The target is the hydrogenase maturation factor HypA from Ignavibacteriota.

Target sequence: MHELSVAQSIVEIIQQHVPRSEWERVAAVRLKIGAIAGVVPESLEFSFQAITAESTMSHARLEIESIPFRIHCHTCLTTAENEIGVAQCSSCGSTDTNIISGSELDVSEIEIADPEAVRP

Starting nanobody, numbered sequentially along the chain: QVQLQESGGGLVQPGGSLRLSCAASGSTSSIYSMGWYRQDPGKGRELVALIYSDLLKFYAGSVKGRFTISRDNAKNTVYLEMSSLKPEDTAVYYCNAERRRGEDEQEDFWGQGTQVTVSS

Computed backbone of the complex, before any changes:
């Protein structure tokens, strides 16, 4: 399961940056997921919740920022969002393009809860 | 050795903005993270924000959405952009740098602290 492996990688990133004594304070993990990254956000959220349920990170939630598929046309010299997976410029029809965004799969931010602010 | 030079604190009204700066000098190539903690009188230091060498950012929940940490690699300087300031943000703000040598050796360096006061 691809999303399960990604969820495991996210947990490892957190563990590399956050001391074990602070894991219960991880409130949210912000991700950038590109339109062509091959990851279904809902499946990733489910997988992450499943693997953290048995740990002190059980309250951590994912916050997913979707990154659109964008290309740069070397003929028009424009950058624009394009139909997913279509590298042909929608303005001039050129195939002389390159992908600018859409393949992201990154942990960008972690929110740490204040222990005094955490309440049932 | 790592030396930290802080600047940018002061007095501001609620809703106002400030920018804190922290410049690192010395043995900076092994710095793993830099950022800011704050301290109220009679309390321990509380995480505000950190930025890691891989650009992962950490925020305390109390400042998420209002504060932004950033890094200028050319100057070995981190910035904390503080907006929508509230009286409860009043504290001494300390720059921190964590140096990591090898897998298990961690060393923290601290600035002198800069006072931020938010009051009408």
């Amino acid at each position: 399961m691809h999303e399960l492996s990604v969820a495991q990688s996210i947990v490892e990133i957190i563990q590399q940056h956050v001391p074990r004594s602070e894991w219960e304070r991880v409130a949210a993990v912000r991700l950038k997921i590109g339109a062509i990254a091959g990851v279904v956000p809902e499946s990733l959220e489910f997988s992450f919740q499943a693997i953290t349920a048995e740990s002190t990170m059980s309250h951590a939630r994912l916050e997913i920022e979707s990154i659109p598929f964008r290309i740069h046309c070397h003929t028009c010299l424009t950058t624009a969002e394009n139909e997913i997976g279509v590298a042909q410029c929608s303005s001039c029809g050129s195939t002389d393009t390159n992908i600018i965004s859409g393949s992201e799969l990154d942990v960008s931010e972690i929110e740490i809860a204040d222990p005094e602010a955490v309440r049932p | 050795q790592v030396q930290l030079q802080e600047s940018g604190g002061g007095l501001v009204q609620p809703g106002g903005s400030l920018r804190l700066s922290c410049a690192a000098s010395g043995s900076t190539s092994s710095i793993y993270s830099m950022g800011w903690y704050r301290q109220d009188p009679g309390k321990g230091r509380e995480l505000v924000a950190l930025i890691y060498s891989d650009l992962l950012k950490f925020y305390a929940g109390s400042v998420k959405g209002r504060f932004t940490i950033s890094r200028d690699n050319a100057k070995n300087t981190v910035y904390l952009e503080m907006s929508s300031l509230k009286p409860e943000d009043t504290a001494v703000y300390y720059c921190n740098a964590e140096r990591r040598r090898g897998e298990d050796e961690q060393e923290d360096f601290w600035g002198q602290g800069t006072q931020v006061t938010v009051s009408s």

All structures and binding outcomes described here come from computation, not from measurement.

## Mutant 1: K57R

Binder K57, in CDR2, forms backbone-to-backbone hydrogen bonds with target S108 and I110. K57R ranks far worse than the starting design, which remains the template, the best design so far. The mutant cannot be placed reliably on the target. The contacts do not explain this, since arginine offers the same backbone and charge.

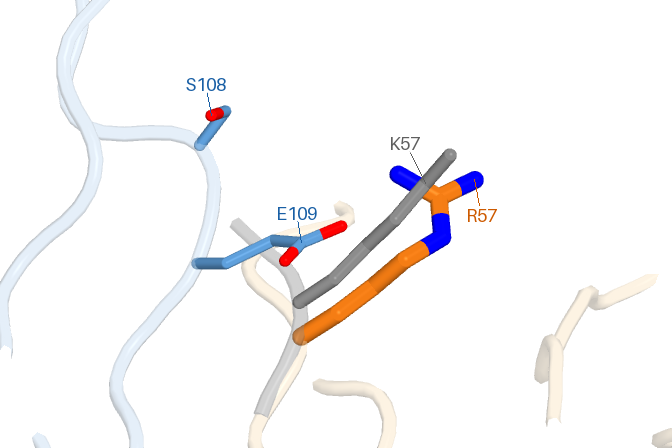
K57R beside target S108 and E109, with the old side chain gray, the new one orange and target residues blue. Each close-up shows one of several predicted models, with close polar atoms joined by dashes; the text counts only contacts that most of the models share.

## Mutant 2: K57R + D108Y

K57R now comes with D108Y in CDR3, where the aspartate has no lasting target contact. The pair is expected to enhance affinity greatly and becomes the template.

Binder R57 keeps the backbone bonds, while Y108 rests against target R119 and P120. Binder S33 and Y37 also engage R119, and L47 meets target P115, though binder D54 loses its hydrogen bond to target H17. Since K57R alone underperforms, the tyrosine probably makes the difference by securing the target's C-terminal tail.

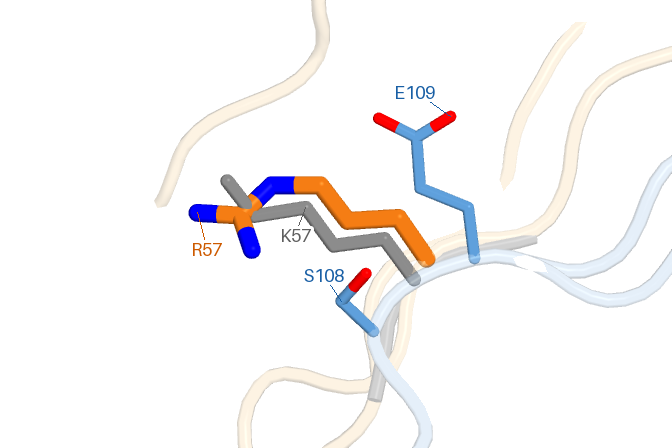
K57R in the double mutant, with target S108 and E109.

## Mutant 3: Y52F

Y52F removes the hydroxyl from a CDR2 tyrosine that lies against target H17 and hydrogen-bonds to target R119. The ranking is essentially unchanged, and the template stays.

The ring still meets H17, and new hydrogen bonds link binder Y37 to R119 and binder D54 to H17. These may offset the missing hydroxyl and some lost packing by binder Y37 and L56.

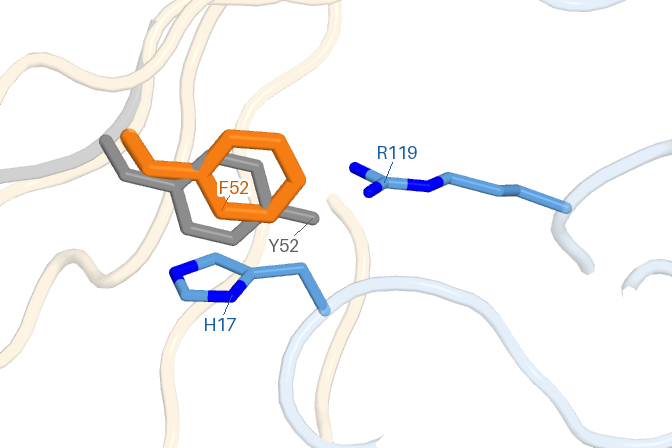
Y52F with target H17 and R119.

## Mutant 4: L50T

Binder L50, in CDR2, leans on target R119, and L50T makes it shorter and more polar. This mutant underperforms in silico. T50 holds no contact, and binder Y52 loses its bond to R119. Threonine is probably too short to support the arginine side chain.

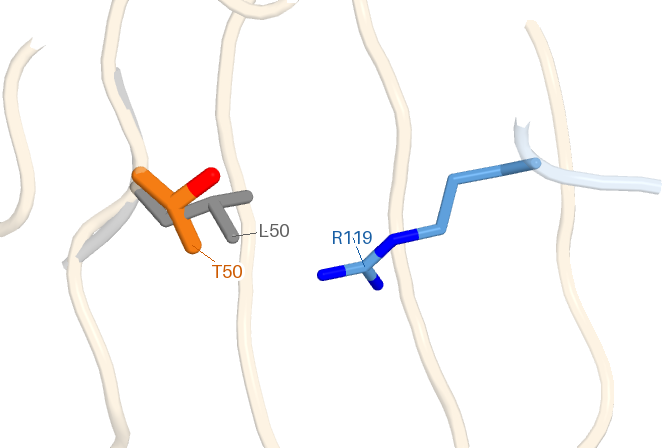
L50T with target R119.

## Mutant 5: Y59M

Y59M replaces a CDR2 tyrosine that touches target E109 and pairs its backbone with target I110 and I112. Predicted affinity falls sharply. The binder shifts, and M59 retains none of these contacts. Methionine could make the same backbone bonds, so the ring may help hold this strand in position.

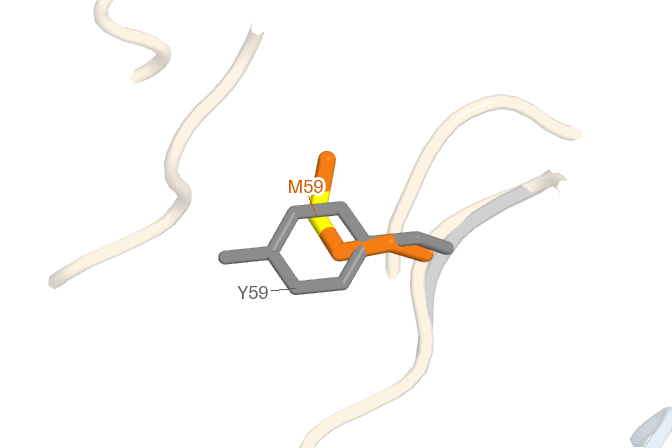
Y59M, with the old binder laid onto the new pose and no target residue close enough to draw.

## Mutant 6: S33Y + Y52W

Binder S33 in CDR1 and Y52 in CDR2 both hydrogen-bond to target R119, and Y52 also touches target H17. With S33Y + Y52W, the design ranks far worse. No reliable binding arrangement emerges. The larger side chains may crowd this region, but neither can be blamed individually.

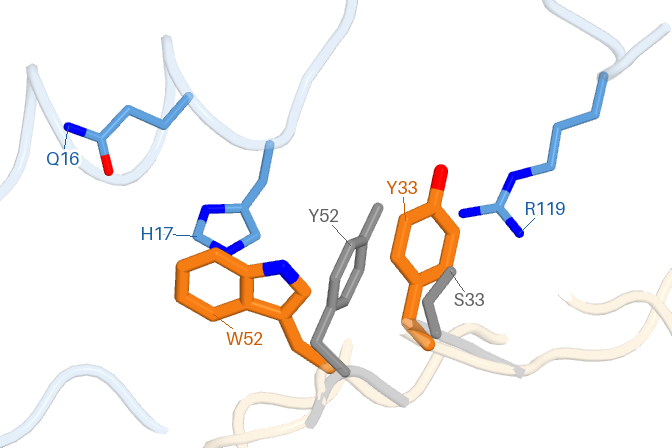
S33Y + Y52W laid onto the template's pose, with target Q16, H17 and R119.

## Mutant 7: F58M

In CDR2, F58 sits against a largely hydrophobic patch formed by target H17, V18, I110 and I112. F58M outperforms the template in silico and is carried forward.

M58 keeps H17, V18 and I112 but leaves I110. Binder D54 regains its hydrogen bond to H17, while binder Y52 loses its bond to target R119. A flexible nonpolar chain may fit between the target's helix and strand more easily than a rigid ring.

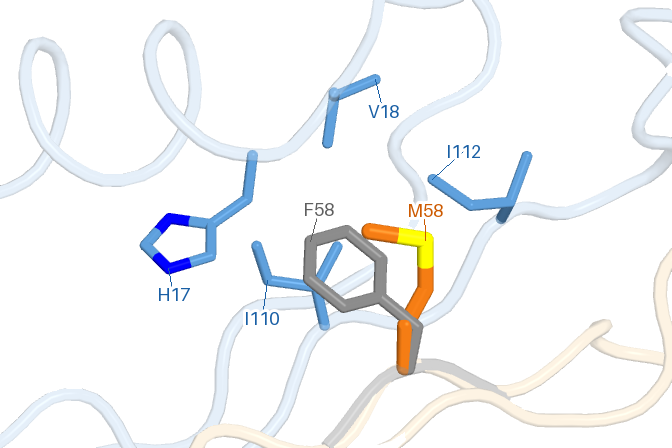
F58M with target H17, V18, I110 and I112.

## Mutant 8: E98D

Binder E98, in CDR3, lies alongside target R119 and forms a salt bridge with it. E98D, which keeps the charge on a shorter side chain, is expected to reduce affinity. D98 has no stable contact, and binder S33 and Y37 also release R119. The charge apparently needs glutamate's reach.

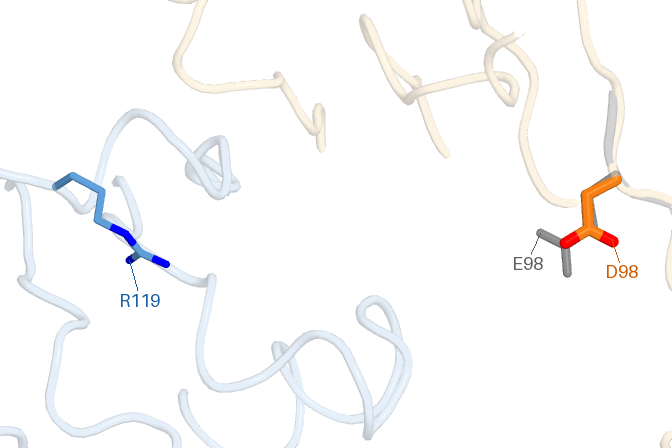
E98D with target R119.

## Mutant 9: L50W

L50W puts a bulky indole in place of the binder leucine that supports target R119. The mutant ranks far below the template. W50 makes no lasting contact, and the binder loses other contacts with target P115, V118 and R119. Together with L50T, this suggests a space that suits a medium-sized nonpolar residue.

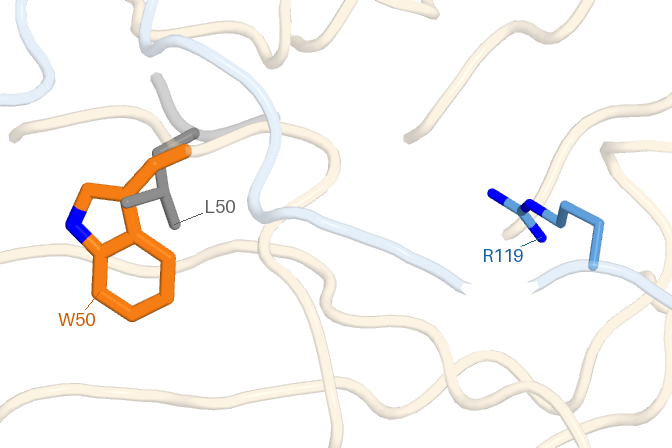
L50W with target R119.

## Mutant 10: Y108R

Y108R swaps the CDR3 ring lying against target R119 and P120 for a positive side chain. The mutation is predicted to reduce affinity. R108 holds neither partner, and binder S33 and Y37 lose R119 as well. Loss of the ring is a likely cause, perhaps compounded by repulsion between the arginines.

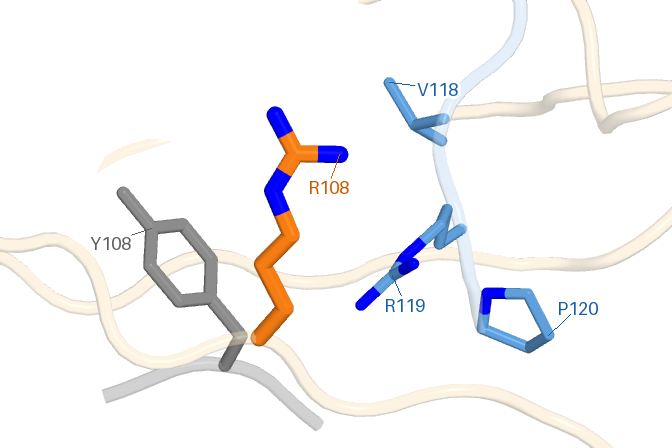
Y108R with target V118, R119 and P120.

## Mutant 11: R57L

Binder R57 pairs through its backbone with target S108 and I110, and R57L removes its positive charge. The result ranks worse. The backbone bonds survive, but binder Y37, L47 and L50 lose contacts with the target's tail. The local contacts do not explain that effect.

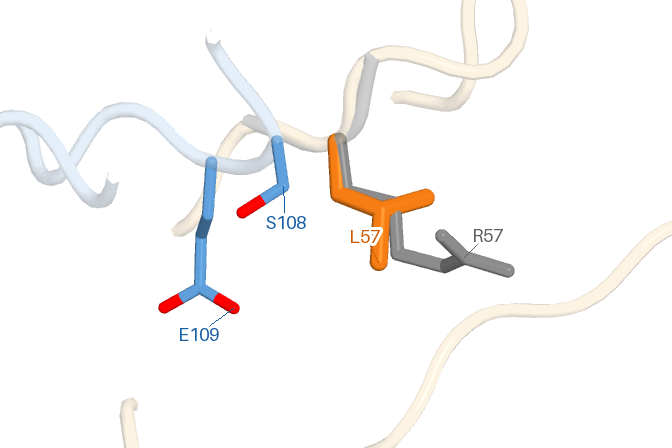
R57L with target S108 and E109.

## Mutant 12: Y108H

Y108H offers a smaller, more polar ring where the binder's tyrosine meets target R119 and P120. In silico, it underperforms the template. H108 does not settle on the target, and binder S33 and Y37 let go of R119. Aromatic character alone seems insufficient without tyrosine's broader surface.

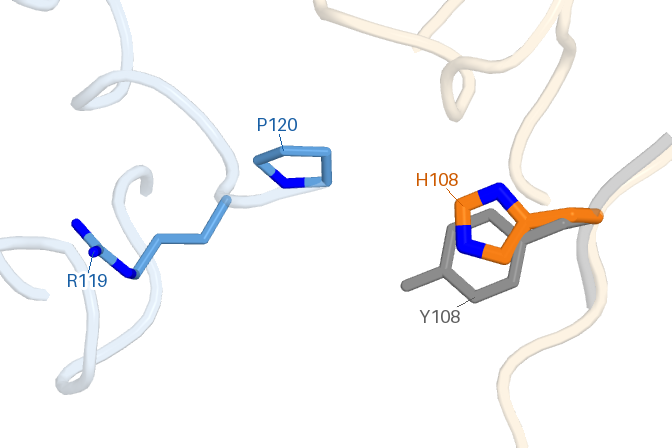
Y108H with target R119 and P120.

## Mutant 13: M58I + Y108N

Binder M58 touches target H17, V18 and I112, while binder Y108 covers target R119 and P120. M58I + Y108N is expected to reduce affinity greatly.

I58 retains only I112, and N108 has no stable partner. Branched isoleucine may lack the reach to the target's helix, and asparagine the surface to hold the tail, though their shares of the loss cannot be separated.

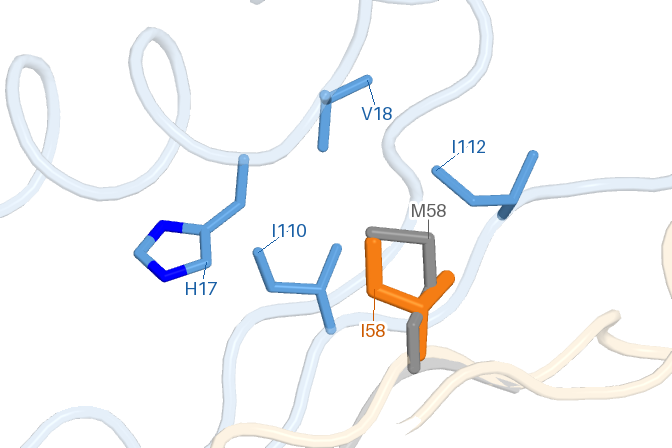
M58I with target H17, V18, I110 and I112.

## Mutant 14: Y108L

Y108L places an aliphatic side chain at the CDR3 position that contacts target R119 and P120. It ranks worse than the template. L108 keeps neither contact, and binder Y37, L47 and L50 lose packing along the tail. Hydrophobicity apparently cannot substitute for a broad, flat ring.

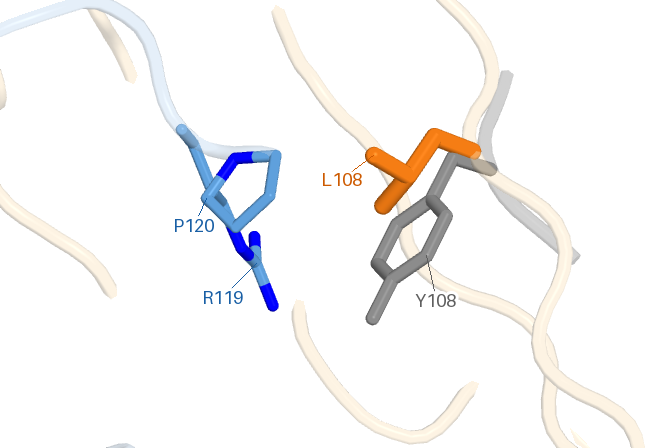
Y108L with target R119 and P120.

## Mutant 15: Y32S + L50Y

Binder Y32, in CDR1, only grazes target Q16 and H17, whereas binder L50 rests on target R119. Y32S + L50Y underperforms by a wide margin in silico, and its placement on the target is uncertain. Crowding at position 50 would agree with L50W, but Y32S may also contribute.

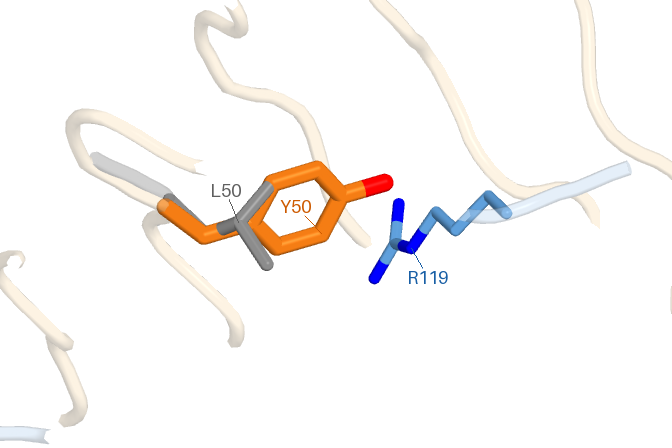
L50Y laid onto the template's pose, with target R119.

## Mutant 16: A97S

A97S adds a hydroxyl to a CDR3 alanine that just brushes target R119. Expected affinity drops. S97 has no lasting target contact, and binder L47 trades target P115 for I112. These small changes offer no clear explanation.

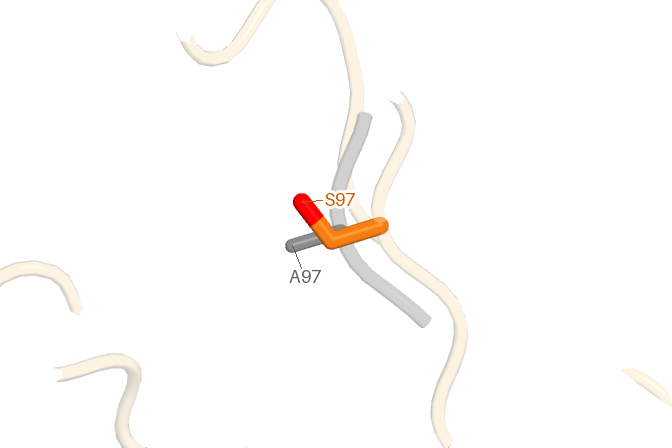
A97S, with no target residue close enough to draw.

## What the predictions favor

The best design is mutant 7, which carries K57R + F58M + D108Y and ranks far better than the start, with a confidently predicted interface.

Its sequence: QVQLQESGGGLVQPGGSLRLSCAASGSTSSIYSMGWYRQDPGKGRELVALIYSDLLRMYAGSVKGRFTISRDNAKNTVYLEMSSLKPEDTAVYYCNAERRRGEDEQEYFWGQGTQVTVSS

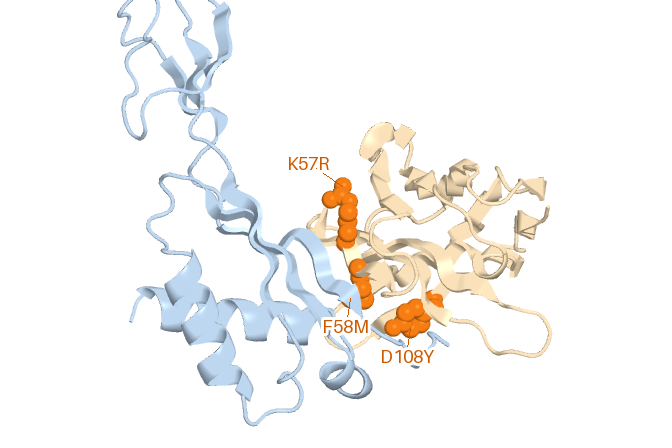
The final complex, with the target pale blue, the binder pale orange and side chains that differ from the start as orange spheres.

In the models, HypA wants a partner for its exposed strand. The backbones of binder R57, Y59 and G61 pair with target S108, I110 and I112, while binder K64 forms salt bridges with target E63 and E111. The predictions favor tyrosine over methionine at binder position 59 and arginine over leucine at 57, although K57R alone is unfavorable. At 58 they favor flexible, nonpolar methionine, which joins binder Y52, D54 and L56 around target H17. Phenylalanine is tolerated at 52.

The predictions also favor enclosing R119 in the target's tail. On the binder, this takes a broad tyrosine ring at 108, a medium-sized leucine at 50 and a glutamate at 98 long enough for a salt bridge. Binder S33 and N96 add hydrogen bonds, and framework Y37 and W110 add packing.

Changes to avoid, by these predictions, include shortening binder residues 50 or 98, adding bulk around target R119, and replacing the binder's Y59 or Y108. Even serine for binder A97, at the edge of the interface, is expected to reduce affinity.